Binder design against an ABM domain-containing protein, worked variant by variant

The target is an ABM domain-containing protein from Ktedonobacterales, and the binder is a 92-residue minibinder.

Target sequence: MNITKVQYTVRAEYAAQNKANIDRVVSELRALQRTDLQYSVFVQDDGKTFIHLPRFASKEAEEVFSSLESFKTFVSELQASQPEVPPQAVHLSIVASTNDMLS

Starting binder sequence: NNNPSDFEVAFLLLYYLAMVTNMAKKGKYNPKAAKEQKDLAQNALKAGGFDEAADLVEEIHQMYLKGEPYKKVKAMADKIVKTFLKAMKEKQ

A model of the two together, with the target as the first chain:
């Protein structure tokens, strides 16, 4: 089972807007009431380096998330903000988890 | 497994398309930055099995380098998103 980490660093003055845009994505996802996806977004102590950790139990969940208008808007506005470090993805394998939603 | 997730591919693709359309809209020319993001998106598309979208990414990149009008670049970006989403659904 695979997971992708997406990481980027925004300009300090964009951090609050980035959080607001992420809140909109999470709100739209919650409204779908799906149990086949988990989506956690973290910010490092610098207040501006964001880490996205989505987990999907199905290809359908992945497609649903990738097609959300709020997600497309989030990515477009992130690009327009000219982040200090653009998005980079790292492929991860789960070694262990106490949550069996995706196992 | 080394294959990128569809989420990762979507993120990198959408980011690149936003970059070249915004640069075309504002009349900005930064081929080095555009190529860096094109390579990330195109490599992810190819590795994810999205060959048609990857070919179109090459096409939109050449349109950007030639200074094609914003309206044409935007239309191609919209076509690429549609192509990618259709291919993603067909993989299910």
């Amino acid at each position: 089972m695979n997971i992708t980490k997406v990481q980027y660093t925004v300009r300090a003055e964009y951090a609050a807007q980035n959080k607001a845009n992420i809140d909109r994505v999470v709100s739209e996802l919650r409204a779908l009431q799906r149990t086949d996806l988990q989506y956690s977004v973290f910010v490092q102590d610098d207040g501006k380096t964001f880490i996205h950790l989505p987990r999907f139990a199905s290809k359908e969940a992945e497609e649903v998330f990738s097609s959300l208008e709020s997600f497309k808007t989030f990515v477009s506005e992130l690009q327009a903000s000219q982040p200090e470090v653009p998005p980079q993805a790292v492929h991860l394998s789960i070694v262990a988890s106490t949550n069996d939603m995706l196992s | 497994n080394n294959n990128p997730s569809d989420f990762e591919v979507a993120f990198l693709l959408l980011y690149y398309l936003a970059m070249v359309t915004n640069m075309a809209k504002k009349g900005k020319y930064n081929p080095k930055a555009a190529k860096e993001q094109k390579d990330l998106a195109q490599n992810a598309l190819k590795a994810g099995g999205f060959d048609e979208a990857a070919d179109l990414v090459e096409e939109i990149h050449q349109m950007y380098l030639k200074g094609e009008p914003y309206k044409k670049v935007k239309a191609m970006a919209d076509k690429i998103v549609k192509t990618f989403l259709k291919a993603m659904k067909e993989k299910q």

Structures and outcomes alike are computed: a structure prediction model judges how well each variant should bind, and nothing here is measured in the lab.

Q: The first working design is the starting binder. Two substitutions are made together: L40V in helix 2, and Q92E in the loop at the chain's end. How does the pair fare?

A: The modelled interaction is about as strong as before, so the working design stays unchanged. L40 only grazes the target's P87, and V40 has no steady contact, so little is at stake there. Q92 packs against the target's K59, whereas E92 sits near the target's E63, a residue of the same charge. That looks unhelpful, but any cost is too small to show at this outer position.

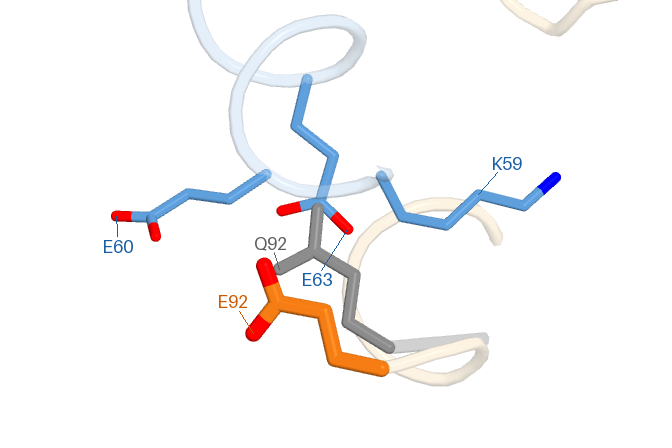
Close-up of Q92E, with the old side chain in gray, the new one in orange and the target's K59, E60 and E63 in blue. Here and below, any dashes link polar atoms that lie close in one sampled model; the discussion ignores those that don't recur across predictions.

Q: A10 sits in helix 1, close to the target's S66 and F71. What does A10P do?

A: Predicted binding hardly moves, and the working design keeps A10. Alanine makes only slight contact with S66 and F71, while P10 packs against S66. Nearby, the binder's F7 gains contact with the target's H52, but D6 no longer packs against E62. One plausible reading is that these small gains and losses cancel.

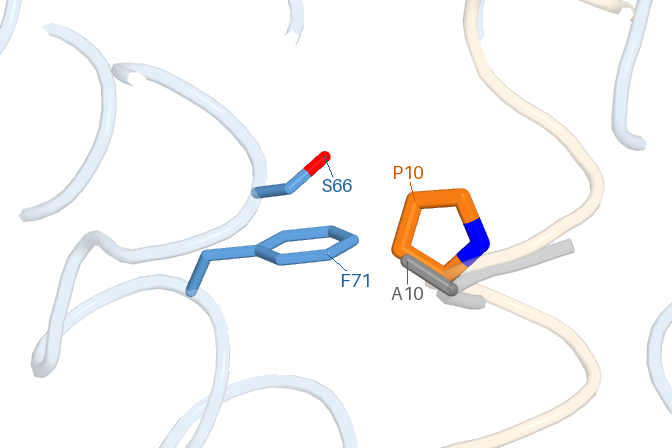
Close-up of A10P, with the target's S66 and F71.

Q: L14, also in helix 1, packs against the target's F71, K72 and V75. What follows from L14Y?

A: The variant is more likely to bind, by the model, and Y14 is carried forward. Tyrosine keeps all three of leucine's contacts, and its side chain adds a hydrogen bond to the backbone of the target's S66. The likely benefit is that an aromatic ring covers the same greasy surface while its hydroxyl satisfies a polar group beside it. On helix 4, L85 and M88 also gain contacts, with S66 and E62.

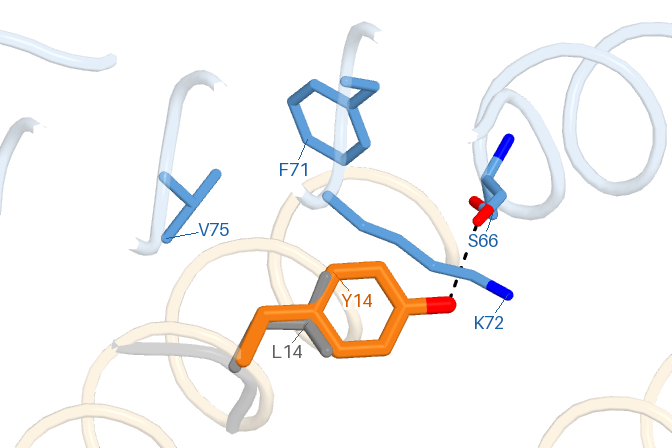
Close-up of L14Y, with the target's S66, F71, K72 and V75.

Q: V81 lies on helix 4, at the margin of the interface near the target's K72. Does V81T matter?

A: It makes no real difference to the predicted binding, and V81 stays. Valine and threonine are similar in size, and each makes only slight contact with K72. Swapping a methyl for a hydroxyl probably counts for little where the side chain hardly meets the target.

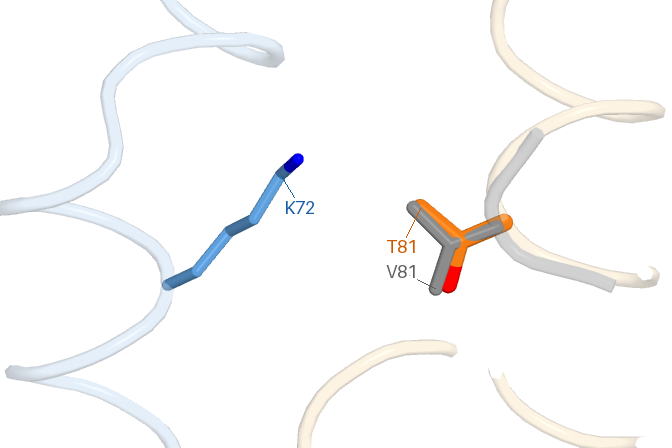
Close-up of V81T, with the target's K72.

Q: E8 in helix 1 packs against the target's T4, A89 and H91, and hydrogen-bonds to H91. What happens when its charge is reversed, in E8R?

A: The modelled interface holds level, so E8 remains. R8 still packs against T4 and A89 but loses both the packing and the hydrogen bond to H91. Two neighbors also give up a contact each: F7 with V6, and F11 with Y8. These losses would suggest a weaker interface, and the contacts don't explain why none is predicted.

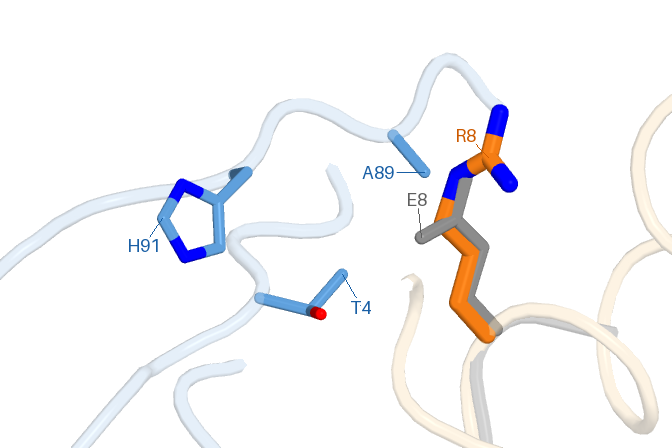
Close-up of E8R, with the target's T4, A89 and H91.

Q: K89 on helix 4 lies beside the target's acidic E63. How does K89F perform?

A: The modelled interaction gets weaker, and the working design keeps K89. F89 actually packs against E63 more than lysine does, so more contact is not the same as better contact. A likely reason is that phenylalanine removes a positive charge next to an acidic residue and offers only a greasy ring instead. M88 also loses its contact with E62, and Q92 its contact with E60.

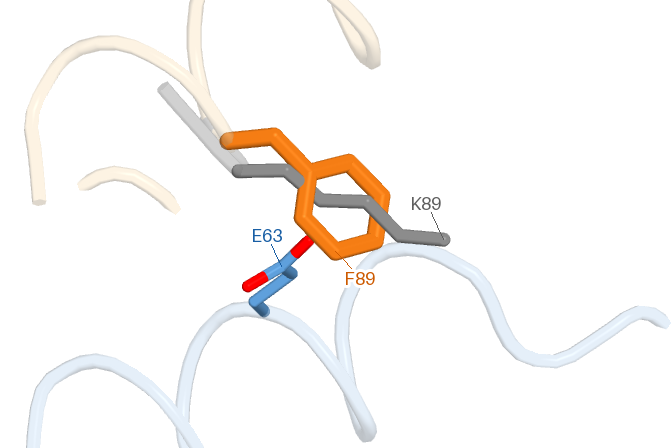
Close-up of K89F, with the target's E63.

Q: D6, at the start of helix 1, forms a salt bridge with the target's K59 but also sits near E62, which shares its negative charge. D6F is made together with L12K, in the same helix. What is the result?

A: Predicted affinity is essentially unchanged, and neither substitution is kept. F6 gives up the salt bridge, packs against K59 and E62, and keeps its backbone hydrogen bond to E62. L12 only grazes P87, and K12 only grazes A89. Elsewhere, F11 loses Y8, and Y15 loses P83 and P86. Relief from the like charge at E62 may offset the lost salt bridge, but the pair can't show what each change does alone.

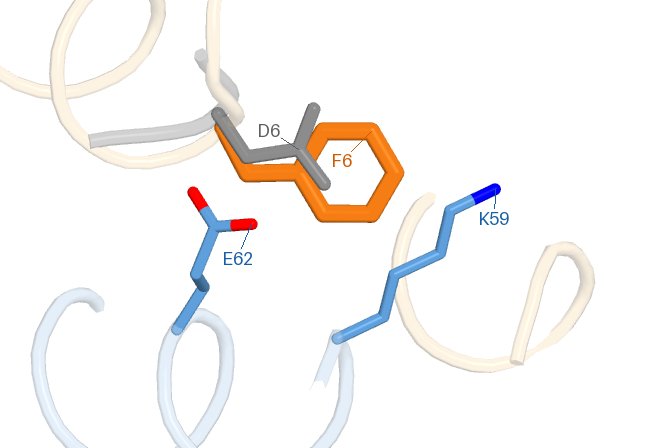
Close-up of D6F, with the target's K59 and E62.

Q: Y15 in helix 1 packs against the target's V75, L78, Q79, P83, P86 and P87, and N22 in the same helix hydrogen-bonds to Q79. What do Y15W and N22Q do together?

A: The model sees no meaningful change, and the working design keeps Y15 and N22. W15 retains every contact except P86, which fits the idea that this greasy, proline-rich patch accepts either large aromatic ring. Q22 loses the hydrogen bond and only grazes Q79 and A80. S5, F7 and F11 each lose a contact too, and why these losses cost so little is not clear from the contacts.

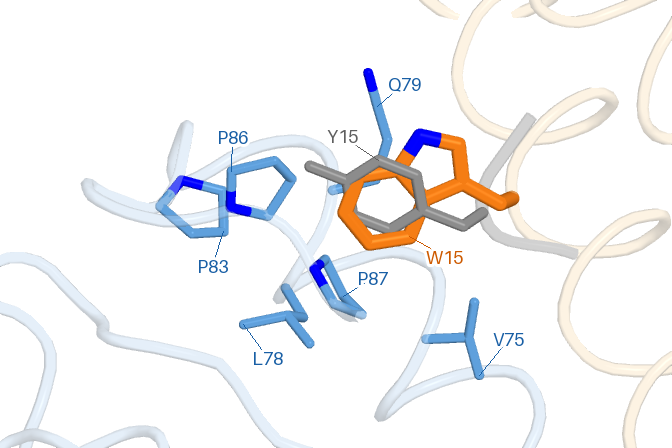
Close-up of Y15W, with the target's V75, L78, Q79, P83, P86 and P87.

Q: D6F returns, this time with I60V in helix 3, a position with no steady target contact. How does this pair compare with the working design?

A: The modelled interface improves, and both F6 and V60 are carried forward. F6 loses the salt bridge to K59 but packs against K59, E62 and E63, and its backbone hydrogen-bonds to both E62 and S66. F7 gains a backbone hydrogen bond to S66, and A10 packs there as well. Removing a negative charge from beside E62 probably helps, but the earlier tie with D6F means the gain can't be assigned to F6 alone. V60 still touches nothing on the target.

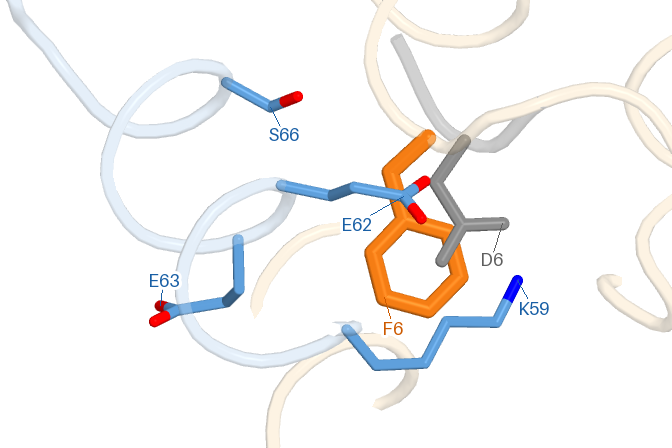
Close-up of D6F, with the target's K59, E62, E63 and S66.

Q: M88 on helix 4 packs against the target's E63 and S66, with acidic E62 close by. What does M88R bring?

A: It is expected to reduce affinity sharply, and M88 stays. On paper the arginine looks good: it forms a salt bridge with E62 and packs against K59 and E63. But it loses S66, and the binder's F6 loses its packing on K59 and its backbone hydrogen bonds to E62 and S66. One inference is that a long, charged side chain unsettles the neighboring contacts by more than its salt bridge repays.

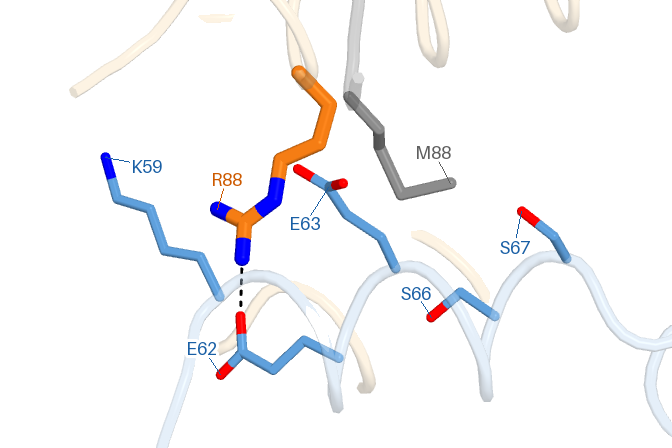
Close-up of M88R, with the target's K59, E62, E63, S66 and S67.

Q: F11 in helix 1 packs against the target's V6, Y8, F71, F74, V75, L78 and P87. M19, further along the helix, packs against Q79. What do F11Y and M19L do together?

A: The variant is far less likely to bind, by the model, and is set aside. Y11 loses Y8 and L78, while L19 keeps the contact with Q79. F6 loses its packing on E63 and its backbone hydrogen bond to S66. The added hydroxyl may sit poorly in such a greasy pocket, though this pair doesn't separate the two changes.

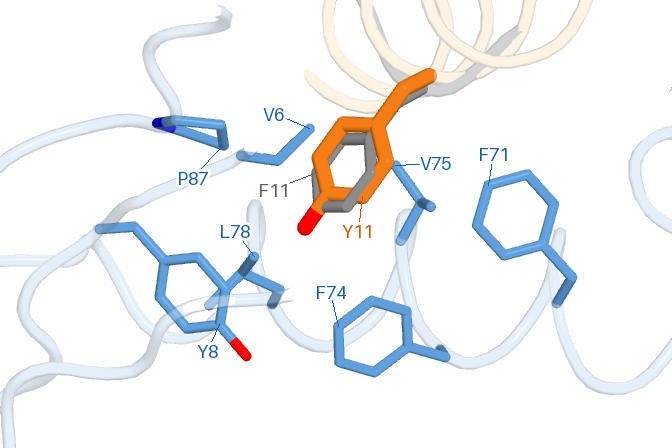
Close-up of F11Y, with the target's V6, Y8, F71, F74, V75, L78 and P87.

Q: What if position 6 becomes acidic again, as glutamate, in F6E, alongside M19R?

A: The modelled interface deteriorates, and F6 and M19 remain. E6 regains a salt bridge with K59, but it also brings a negative charge back beside E62 and gives up E63 and the backbone hydrogen bond to S66. R19 still packs against Q79. The like charge is a reasonable suspect, although M19R may contribute.

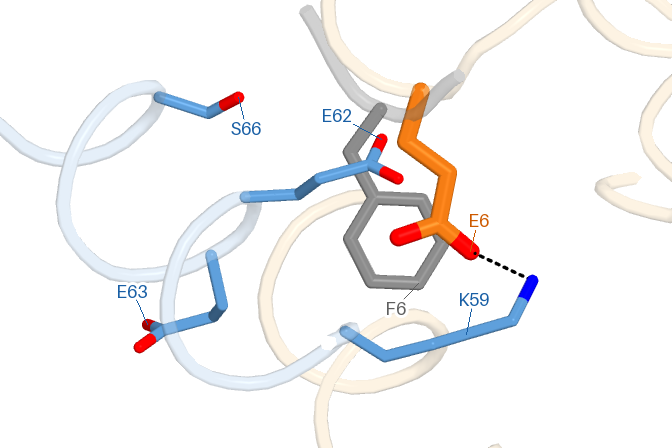
Close-up of F6E, with the target's K59, E62, E63 and S66.

Q: Now F11Y is made alone. What does it do without a partner?

A: Predicted binding falls steeply, so this substitution is harmful by itself, and F11 stays. Y11 loses the target's Y8, F74 and L78, and F7 loses Y39. The two side chains differ only by a hydroxyl, so the probable cause is a polar group placed where the surroundings are mostly greasy.

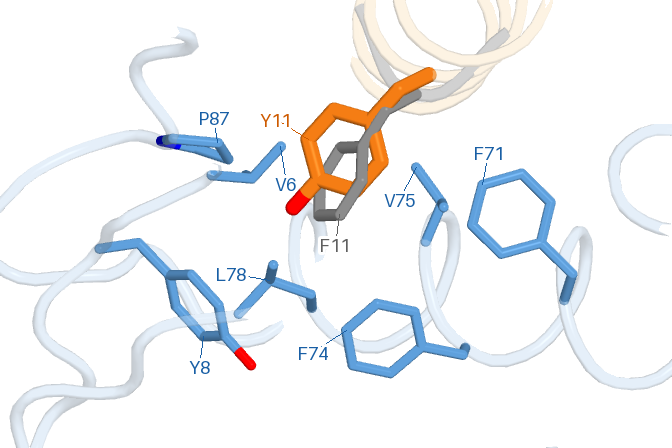
Close-up of F11Y, with the target's V6, Y8, F71, F74, V75, L78 and P87.

Q: F11Y is combined with F6N, which puts a small polar side chain at position 6. Where does that leave the interface?

A: Much weaker, according to the model, and the working design is unchanged. N6 keeps only its packing on E62, losing K59, E63 and both backbone hydrogen bonds. Y11 again loses Y8 and L78, and F7 loses V6 and Y39. F11Y is enough to account for a large drop, so the share due to F6N remains unknown.

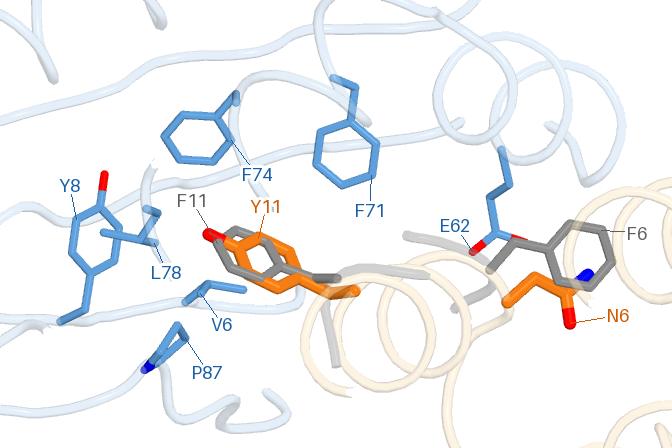
Close-up of F11Y and F6N, with the target's V6, Y8, E62, F71, F74, L78 and P87.

Q: M88R is tried again, now with K89S beside it on helix 4. Does the smaller neighbor change the picture?

A: No, the modelled interaction is again far weaker, and both original residues stay. R88 makes the same salt bridge with E62 and again loses S66. S89 gives up its packing on E63 for a backbone hydrogen bond to K59. F6 loses K59 and E63. M88R does similar damage alone, so K89S evidently offers no rescue, and its own effect is hidden.

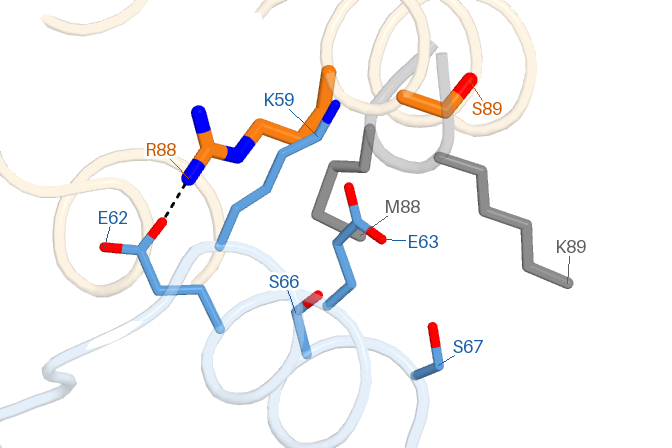
Close-up of M88R and K89S, with the target's K59, E62, E63, S66 and S67.

Q: L85 on helix 4 packs against the target's S67, near K72, while M23 in helix 1 has no steady target contact. What do L85E and M23Q do together?

A: They are expected to enhance affinity, and both are carried forward. E85 gives up the contact with S67 and forms a salt bridge with K72. Opposite charges meeting at the interface's edge offer a sensible explanation, and Q23, like M23, doesn't touch the target. Still, the two substitutions are never separated, so the credit belongs to the pair.

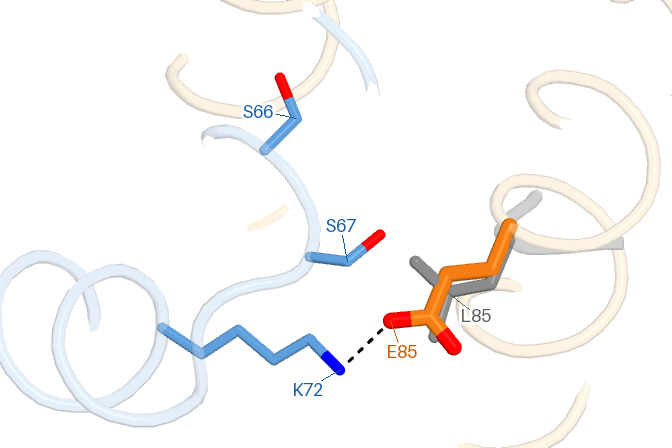
Close-up of L85E, with the target's S66, S67 and K72.

The last working design is the best overall, and the model rates it far more likely to bind than the starting binder. It carries D6F, L14Y, M23Q, I60V and L85E.

Final binder sequence: NNNPSFFEVAFLLYYYLAMVTNQAKKGKYNPKAAKEQKDLAQNALKAGGFDEAADLVEEVHQMYLKGEPYKKVKAMADKIVKTFEKAMKEKQ

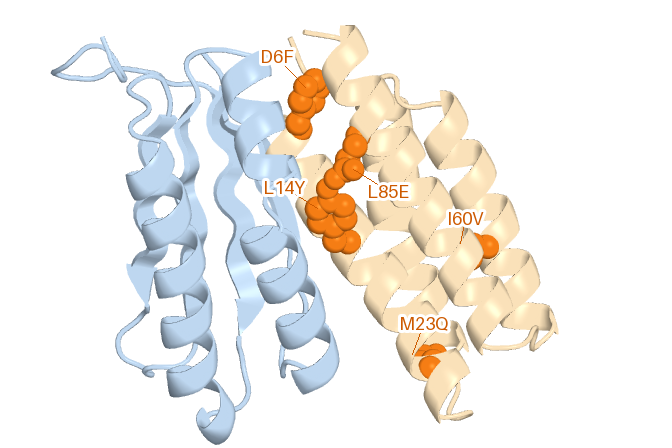
The whole final complex, with the target in pale blue, the binder in pale orange and the side chains that differ from the start as orange spheres.

What does this target want from a binder? The predictions favor a greasy, aromatic face on helix 1. Position 11 needs phenylalanine: every variant with tyrosine there is predicted to be far weaker, including the one where it is the only change. Position 14 prefers tyrosine to leucine, since it covers F71, K72 and V75 and also reaches the backbone of S66. The same hydroxyl that helps at 14 seems to hurt at 11, so the surroundings matter more than the residue type. Position 15 suits a large aromatic ring, and F7 makes broad greasy contacts but is never varied.

Around the target's acidic E62 and E63, the advice is more cautious. Phenylalanine at position 6 appears in a better variant and in a tied one, and its replacements always come with a partner, so it is favored but not proven. Position 88 should stay methionine, because arginine is predicted to do great harm despite its salt bridge. Position 89 favors lysine over phenylalanine. Near K72, glutamate at 85 looks promising, though it arrives together with M23Q. Above all, avoid polar groups in the pocket around F11, and don't assume that a new salt bridge or extra packing makes a better binder.